# Shaping a minibinder for L antigen family member 3

The binder covers two neighboring surfaces of L antigen family member 3 from Heteroscleromorpha: an exposed strand edge and a helix face with hydrophobic residues flanked by charged ones. The 64-residue minibinder pairs its second strand with that edge and rests its first helix and the following loop against the target helix.

Target sequence: MRFATMTEKHSCELRVPFEHEGEAEVAYNTLKVDPEPPRSGVTKSFLLEKNMLIVTFEAEEARKLRVAVGSSFDLISLVVDTIREFGTTPPT

Starting binder: PTIKIDVEGPNDEELDEAMEIMAEIAEELEEKPELEITITVTTTGTDENGEPVTITLTYTREAN

The predicted pose of the binder on its target:
């Protein structure tokens, strides 16, 4: 049996660099509280690599992937703007 | 903005879908010129022989 005959999988990886590890950590903790709904058809994951926030999306439907990525852009932009305005917030 | 296209085993249908995803993301980034980001879109499918077809597009935006 051929699994995934004519079936497509789409993934998107966002890599958002920050000047400092603390900034990336703040972004990671802020963004991870907004996961995709369980039956949205999109898997969203967050990783933190030093100064890099990594957000990964996976979906079988391109439209759902685009919507999820777009929503994440809004949140990412807000977090980046907040960090730039207030500078580095020391981790507690 | 820099766009890099890596195609492994090209297939027009998968390429079109990956390009549409990247195009929509790029349009949204025009509204956020200060955002530094690297975006990688990967579309994986199978051809008529059951062999995987993978298309990867990478977009990089640096604020400076």
């Amino acid at each position: 049996m051929r699994f995934a005959t004519m079936t497509e999988k789409h993934s998107c990886e966002l890599r958002v660099p920050f000047e400092h590890e603390g900034e990336a950590e703040v972004a990671y903790n802020t963004l991870k509280v907004d996961p995709e709904p369980p039956r949205s058809g999109v898997t969203k994951s967050f990783l933190l690599e030093k100064n890099m926030l990594i957000v990964t999306f996976e979906a079988e439907e391109a439209r759902k992937l685009r919507v999820a990525v777009g929503s994440s852009f809004d949140l990412i932009s807000l977090v980046v703007d907040t960090i730039r305005e207030f500078g580095t917030t020391p981790p507690t | 903005p820099t766009i890099k296209i890596d195609v492994e085993g090209p297939n027009d249908e998968e390429l079109d879908e990956a390009m549409e995803i990247m195009a929509e993301i790029a349009e949204e980034l025009e509204e956020k010129p200060e955002l530094e980001i690297t975006i990688t879109v990967t579309t994986t499918g199978t051809d008529e022989n059951g062999e995987p077809v993978t298309i990867t597009l990478t977009y990089t935006r640096e604020a400076n």

All structures and binding outcomes here are computed predictions, not measurements. Each trial mutates the running best, and only predicted improvements carry forward.

## Trial 1: K32F

Is predicted binding increased, decreased, or unchanged by K32F? Increased, so the mutation is kept.

In the binder's loop, Lys32 lies against target Phe73 and Ser77 and forms a salt bridge with Asp74. Phenylalanine touches all three, suggesting that aromatic packing outweighs the lost charge pair.

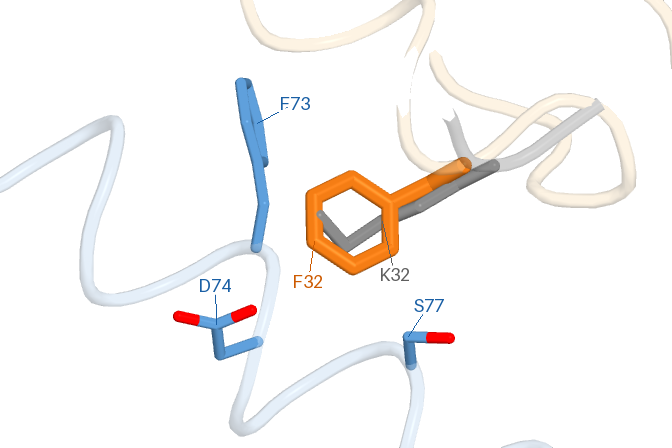
K32F, with the old side chain gray, the new one orange, and target Phe73, Asp74 and Ser77 blue. Only one of the repeated predictions is pictured each time, with dashes for its possible hydrogen bonds; the text follows the consensus of the predictions, so the two can differ.

## Trial 2: E14P and E17L

If E14P and E17L were the only differences from the running best, would predicted binding remain the same? Yes, roughly, so neither is kept.

Both helix glutamates sit near the like-charged target Glu8. Pro14 makes no steady contact, while Leu17 preserves packing with target His10. Removing the repulsion this way appears insufficient.

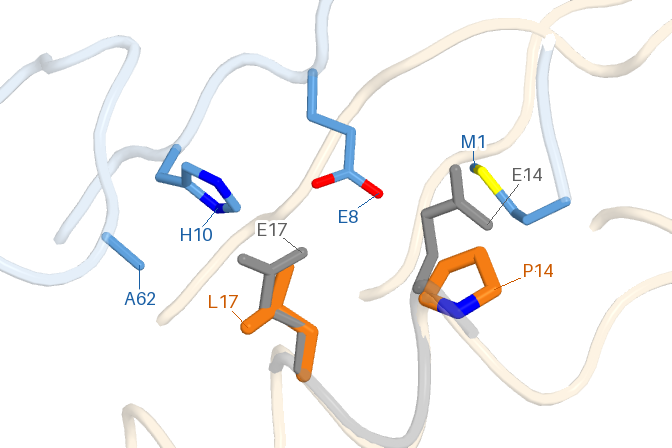
E14P and E17L near target Glu8, His10 and Ala62.

## Trial 3: I21L, F32H and T38V

Which label fits I21L, F32H and T38V together: beneficial, detrimental, or neutral? Neutral, by prediction.

Helix residue 21 still meets target His10 and Ala62, and strand residue 38 retains its backbone bond to target Arg15. His32 adds hydrogen bonds to target Asp74 and Ser77, yet the set gains nothing overall.

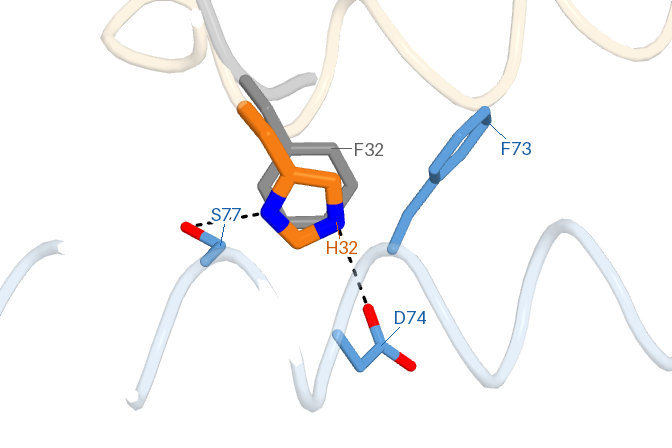
F32H beside target Phe73, Asp74 and Ser77.

## Trial 4: T43L

Would you call T43L a gain or a loss for predicted binding? Seemingly neither; a wash.

On the binder strand, leucine keeps threonine's packing against target His10 but loses its hydrogen bond. Binder Thr44 gains a backbone bond to that histidine, perhaps compensating, while binder Glu17 and Ile21 lose touch with it.

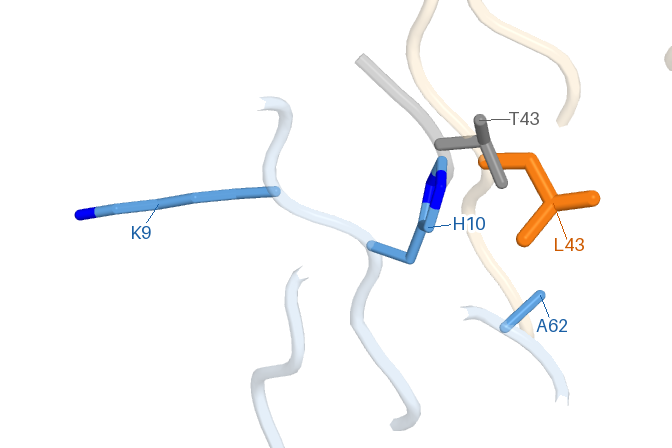
T43L near target Lys9, His10 and Ala62.

## Trial 5: E17K, I39K and T42I

Is predicted binding increased, decreased, or unchanged by E17K, I39K and T42I? Greatly decreased.

No reliable bound arrangement emerges, so the new contacts are unknown. Strand residue Ile39 normally nestles against target Leu14 and Phe73. Burying a charge there is a plausible cause, though no mutation is isolated.

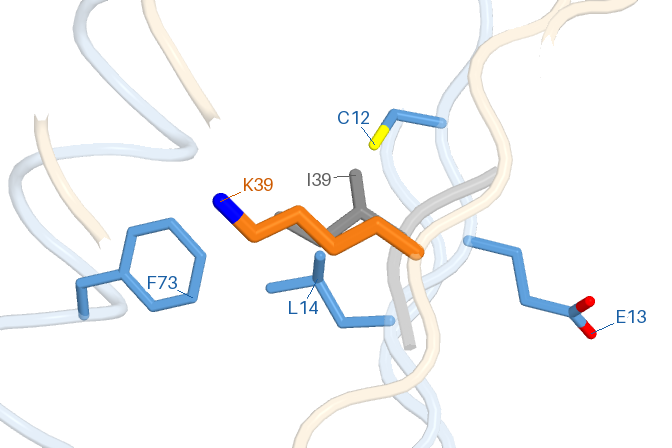
I39K near target Cys12, Leu14 and Phe73.

## Trial 6: I25L and I37V

With only I25L and I37V changed, would predicted binding remain the same? Yes, approximately.

Helix residue 25 still meets target Val69 and Phe73. On the strand, the shorter Val37 keeps target Leu14 but loses Val16 and Phe73. These conservative swaps seem tolerated together.

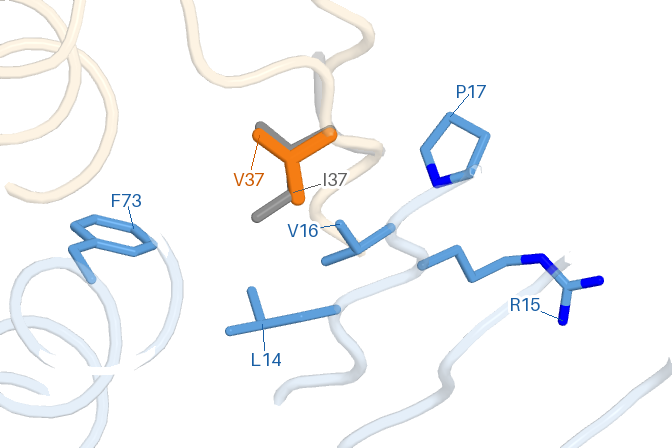
I37V beside target Leu14, Val16 and Phe73.

## Trial 7: I21V, E24Y and T38P

Are I21V, E24Y and T38P together beneficial, detrimental, or neutral? Strongly detrimental, by prediction.

Proline has no amide hydrogen, and Pro38 loses the backbone bond to target Arg15, probably disrupting strand pairing. Tyr24 also gives up a salt bridge with target Arg66, and Val21 loses target His10, so the blame may be shared.

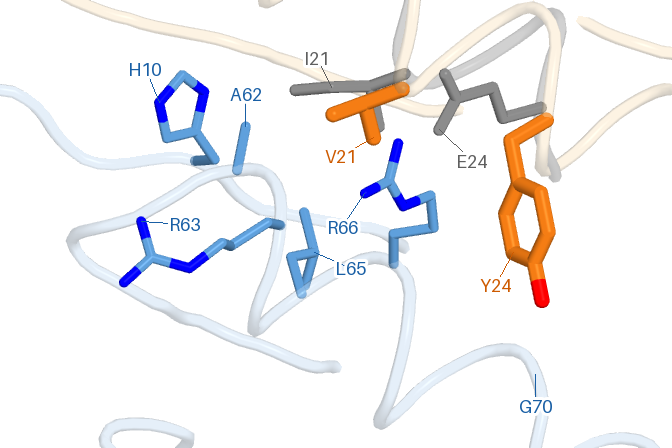
I21V and E24Y near target His10, Ala62 and Arg66.

## Trial 8: E17M, F32K and T43G

In your view, is the E17M, F32K and T43G variant a gain or a loss? Seemingly a large loss in predicted binding.

Met17 reaches target His10 and Ala62, but Lys32 retains only target Ser77, and Gly43 loses its packing and hydrogen bond with target His10. Two separate patches appear to loosen at once.

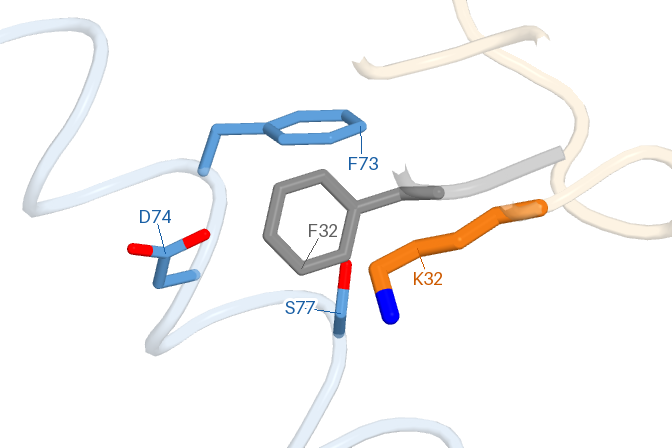
F32K beside target Phe73, Asp74 and Ser77.

## Trial 9: L35P

Is predicted binding increased, decreased, or unchanged by L35P? Decreased.

Loop residue Leu35 rests on target Ile76, whereas proline finds no lasting partner. Binder Ile37 also loses target Leu14, suggesting that the disturbance spreads into the strand.

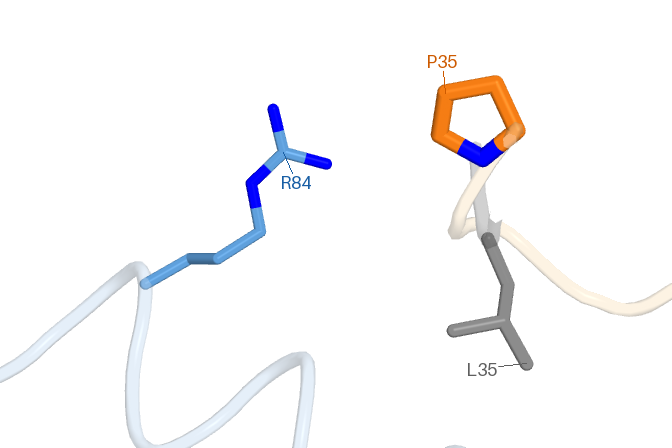
L35P near target Arg84, with the old binder laid onto the new pose.

## Trial 10: E17M, L29E and L35K

If only E17M, L29E and L35K differed, would predicted binding remain the same? No, it would fall sharply.

Binder Leu29 and Leu35 normally cover target Phe73 and Ile76, respectively. Charges probably suit this hydrophobic patch poorly, but the variant cannot be placed reliably enough to check its contacts.

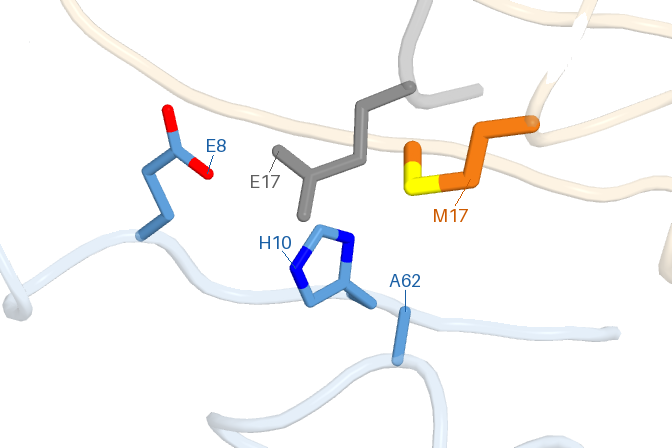
E17M near target Glu8, His10 and Ala62.

## Trial 11: F32K and T43G

Which label fits F32K with T43G: beneficial, detrimental, or neutral? Strongly detrimental to predicted binding.

Residue 32 again loses target Phe73 and Asp74, and Gly43 only grazes target Lys9 and His10. The loss seen in trial 8 therefore does not require Met17, although these two mutations remain unseparated.

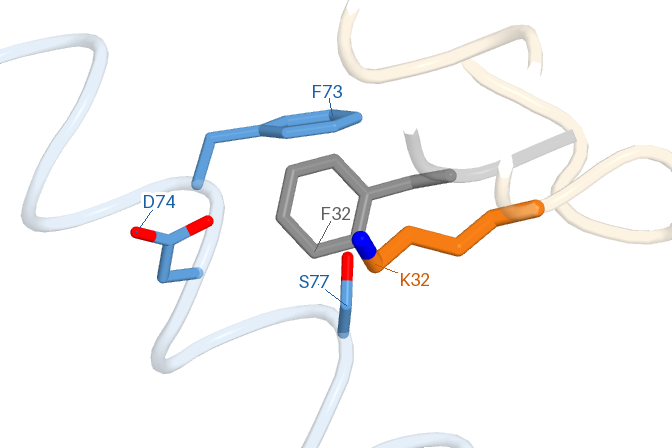
F32K with target Phe73, Asp74 and Ser77.

## Trial 12: E14L and E36S

Would you call E14L with E36S a gain or a loss? Seemingly a gain in predicted binding, and both join the running best.

Binder Leu14 packs against target Glu8, replacing a like-charge encounter, while loop residue 36 still touches target Pro17. Since charge removal brings no gain in trial 2, the added packing may matter, but Ser36 could also contribute.

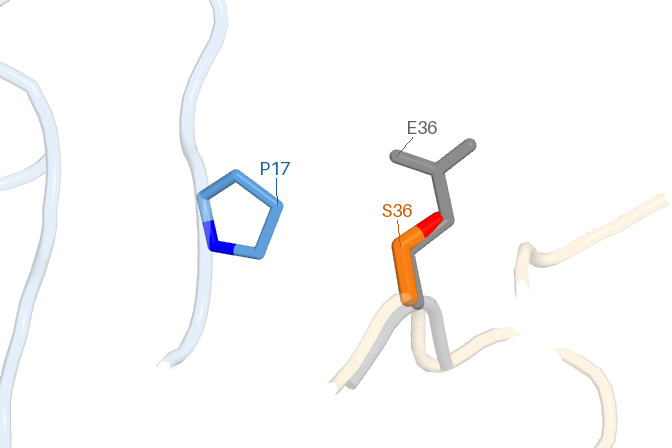
E36S beside target Pro17.

## Trial 13: T38E

Is predicted binding increased, decreased, or unchanged by T38E? Essentially unchanged, so it is not kept.

Glu38 preserves the backbone bond to target Arg15 and adds packing and a salt bridge with it. Competition from water may leave this charge pair worth little.

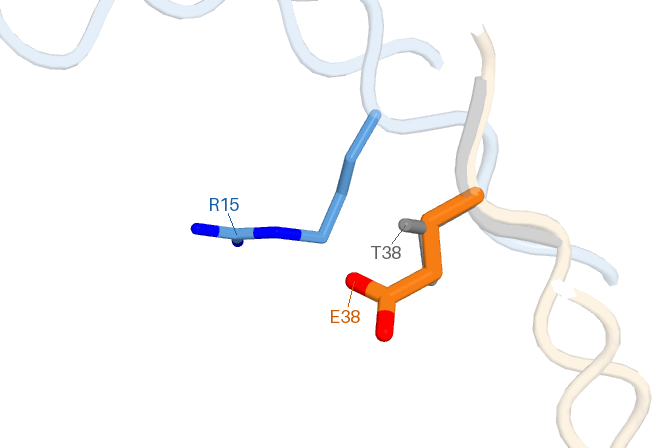
T38E beside target Arg15.

## Trial 14: L29V and T46V

With only L29V and T46V changed, would predicted binding remain the same? No, it would decrease.

Val29 still touches target Phe73, but binder Ile25 no longer does, and binder Phe32 loses target Asp74. On the strand, Val46 gains contact with target Thr7. Shortening residue 29 may unsettle the helix packing, though it is not tested alone.

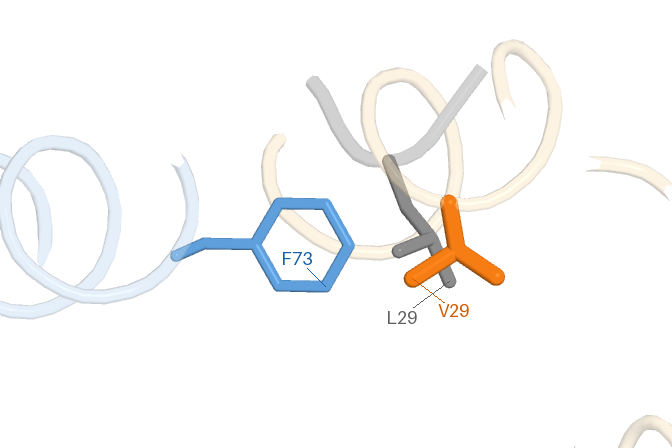
L29V beside target Phe73.

## Trial 15: E34H

Is E34H beneficial, detrimental, or neutral? Neutral, by prediction.

This loop mutation removes a like charge near target Asp81, loses a hydrogen bond to target Ser77 and adds a backbone bond to target Arg84. The changes may simply cancel.

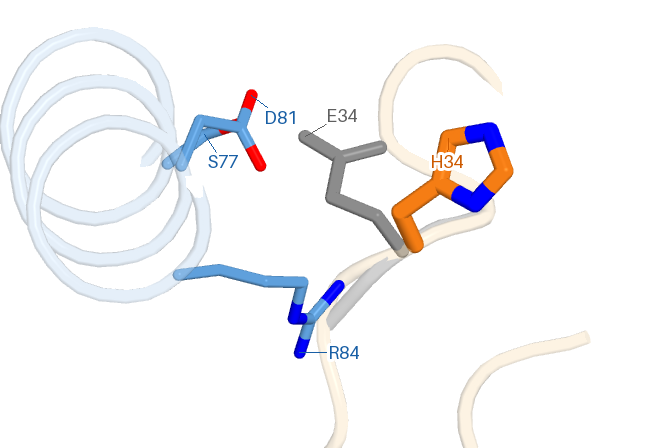
E34H near target Ser77, Asp81 and Arg84.

## Trial 16: E17K, T38E and T43S

In your view, is the E17K, T38E and T43S variant a gain or a loss? Seemingly a gain in predicted binding, so all three are kept.

Lys17 turns repulsion from target Glu8 into a salt bridge, Glu38 pairs with target Arg15, and Ser43 keeps the hydrogen bond to target His10 while losing the packing. Because T38E alone is neutral, the gain likely involves one of the others or the combination.

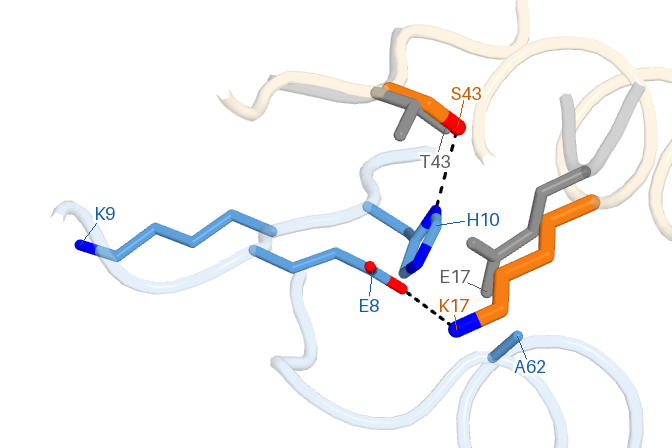
E17K and T43S near target Glu8, Lys9 and His10.

## Trial 17: L29V and I39T

Is predicted binding increased, decreased, or unchanged by L29V and I39T? Decreased.

Val29 and Thr39 still touch target Phe73 and Leu14, respectively, but binder Glu24 loses target Arg66 and binder Phe32 loses target Asp74. Smaller or more polar side chains probably fit this core less well.

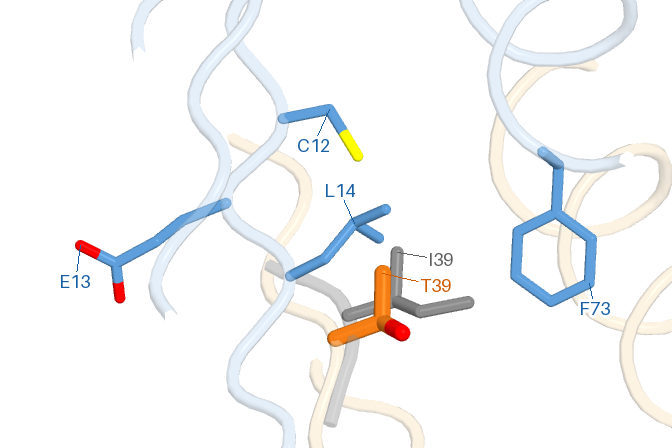
I39T near target Cys12, Leu14 and Phe73.

## What the target wants

The overall best design carries E14L, E17K, K32F, E36S, T38E and T43S, and is predicted to bind far better than the start.

Final binder: PTIKIDVEGPNDELLDKAMEIMAEIAEELEEFPELSIEITVTSTGTDENGEPVTITLTYTREAN

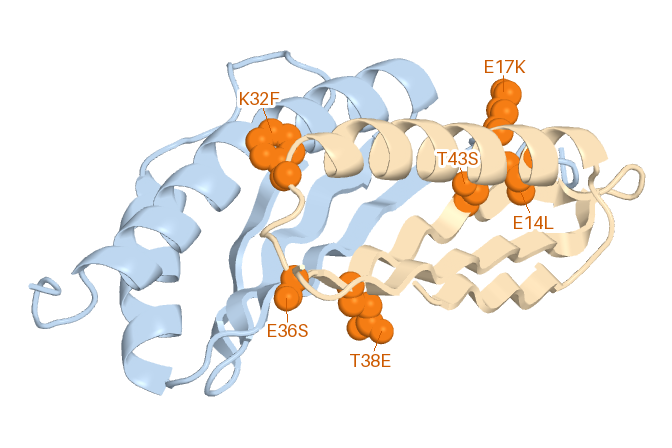
The final complex, with the target pale blue, the binder pale orange and mutated side chains as orange spheres.

Against the target's Leu14, Phe73 and Ile76 patch, the predictions favor hydrophobic binder residues: phenylalanine at 32, leucine at 29 and 35, and isoleucine at 39. Only Phe32 improves the design as a lone mutation. Binder positions 21, 25 and 37 tolerate some conservative swaps.

Along the strand, they favor backbone pairing at binder positions 38, 40 and 42, with serine, threonine or leucine at 43. Around the edges, the best combination places binder Leu14 and Lys17 by target Glu8, Glu24 by target Arg66, and Glu38 by target Arg15, although an extra polar contact does not guarantee a gain.

The predictions disfavor charges at binder positions 29, 35 and 39, proline at 35 or 38, valine at 29, threonine at 39 and glycine at 43. Except for L35P, these warnings rest on combined mutations.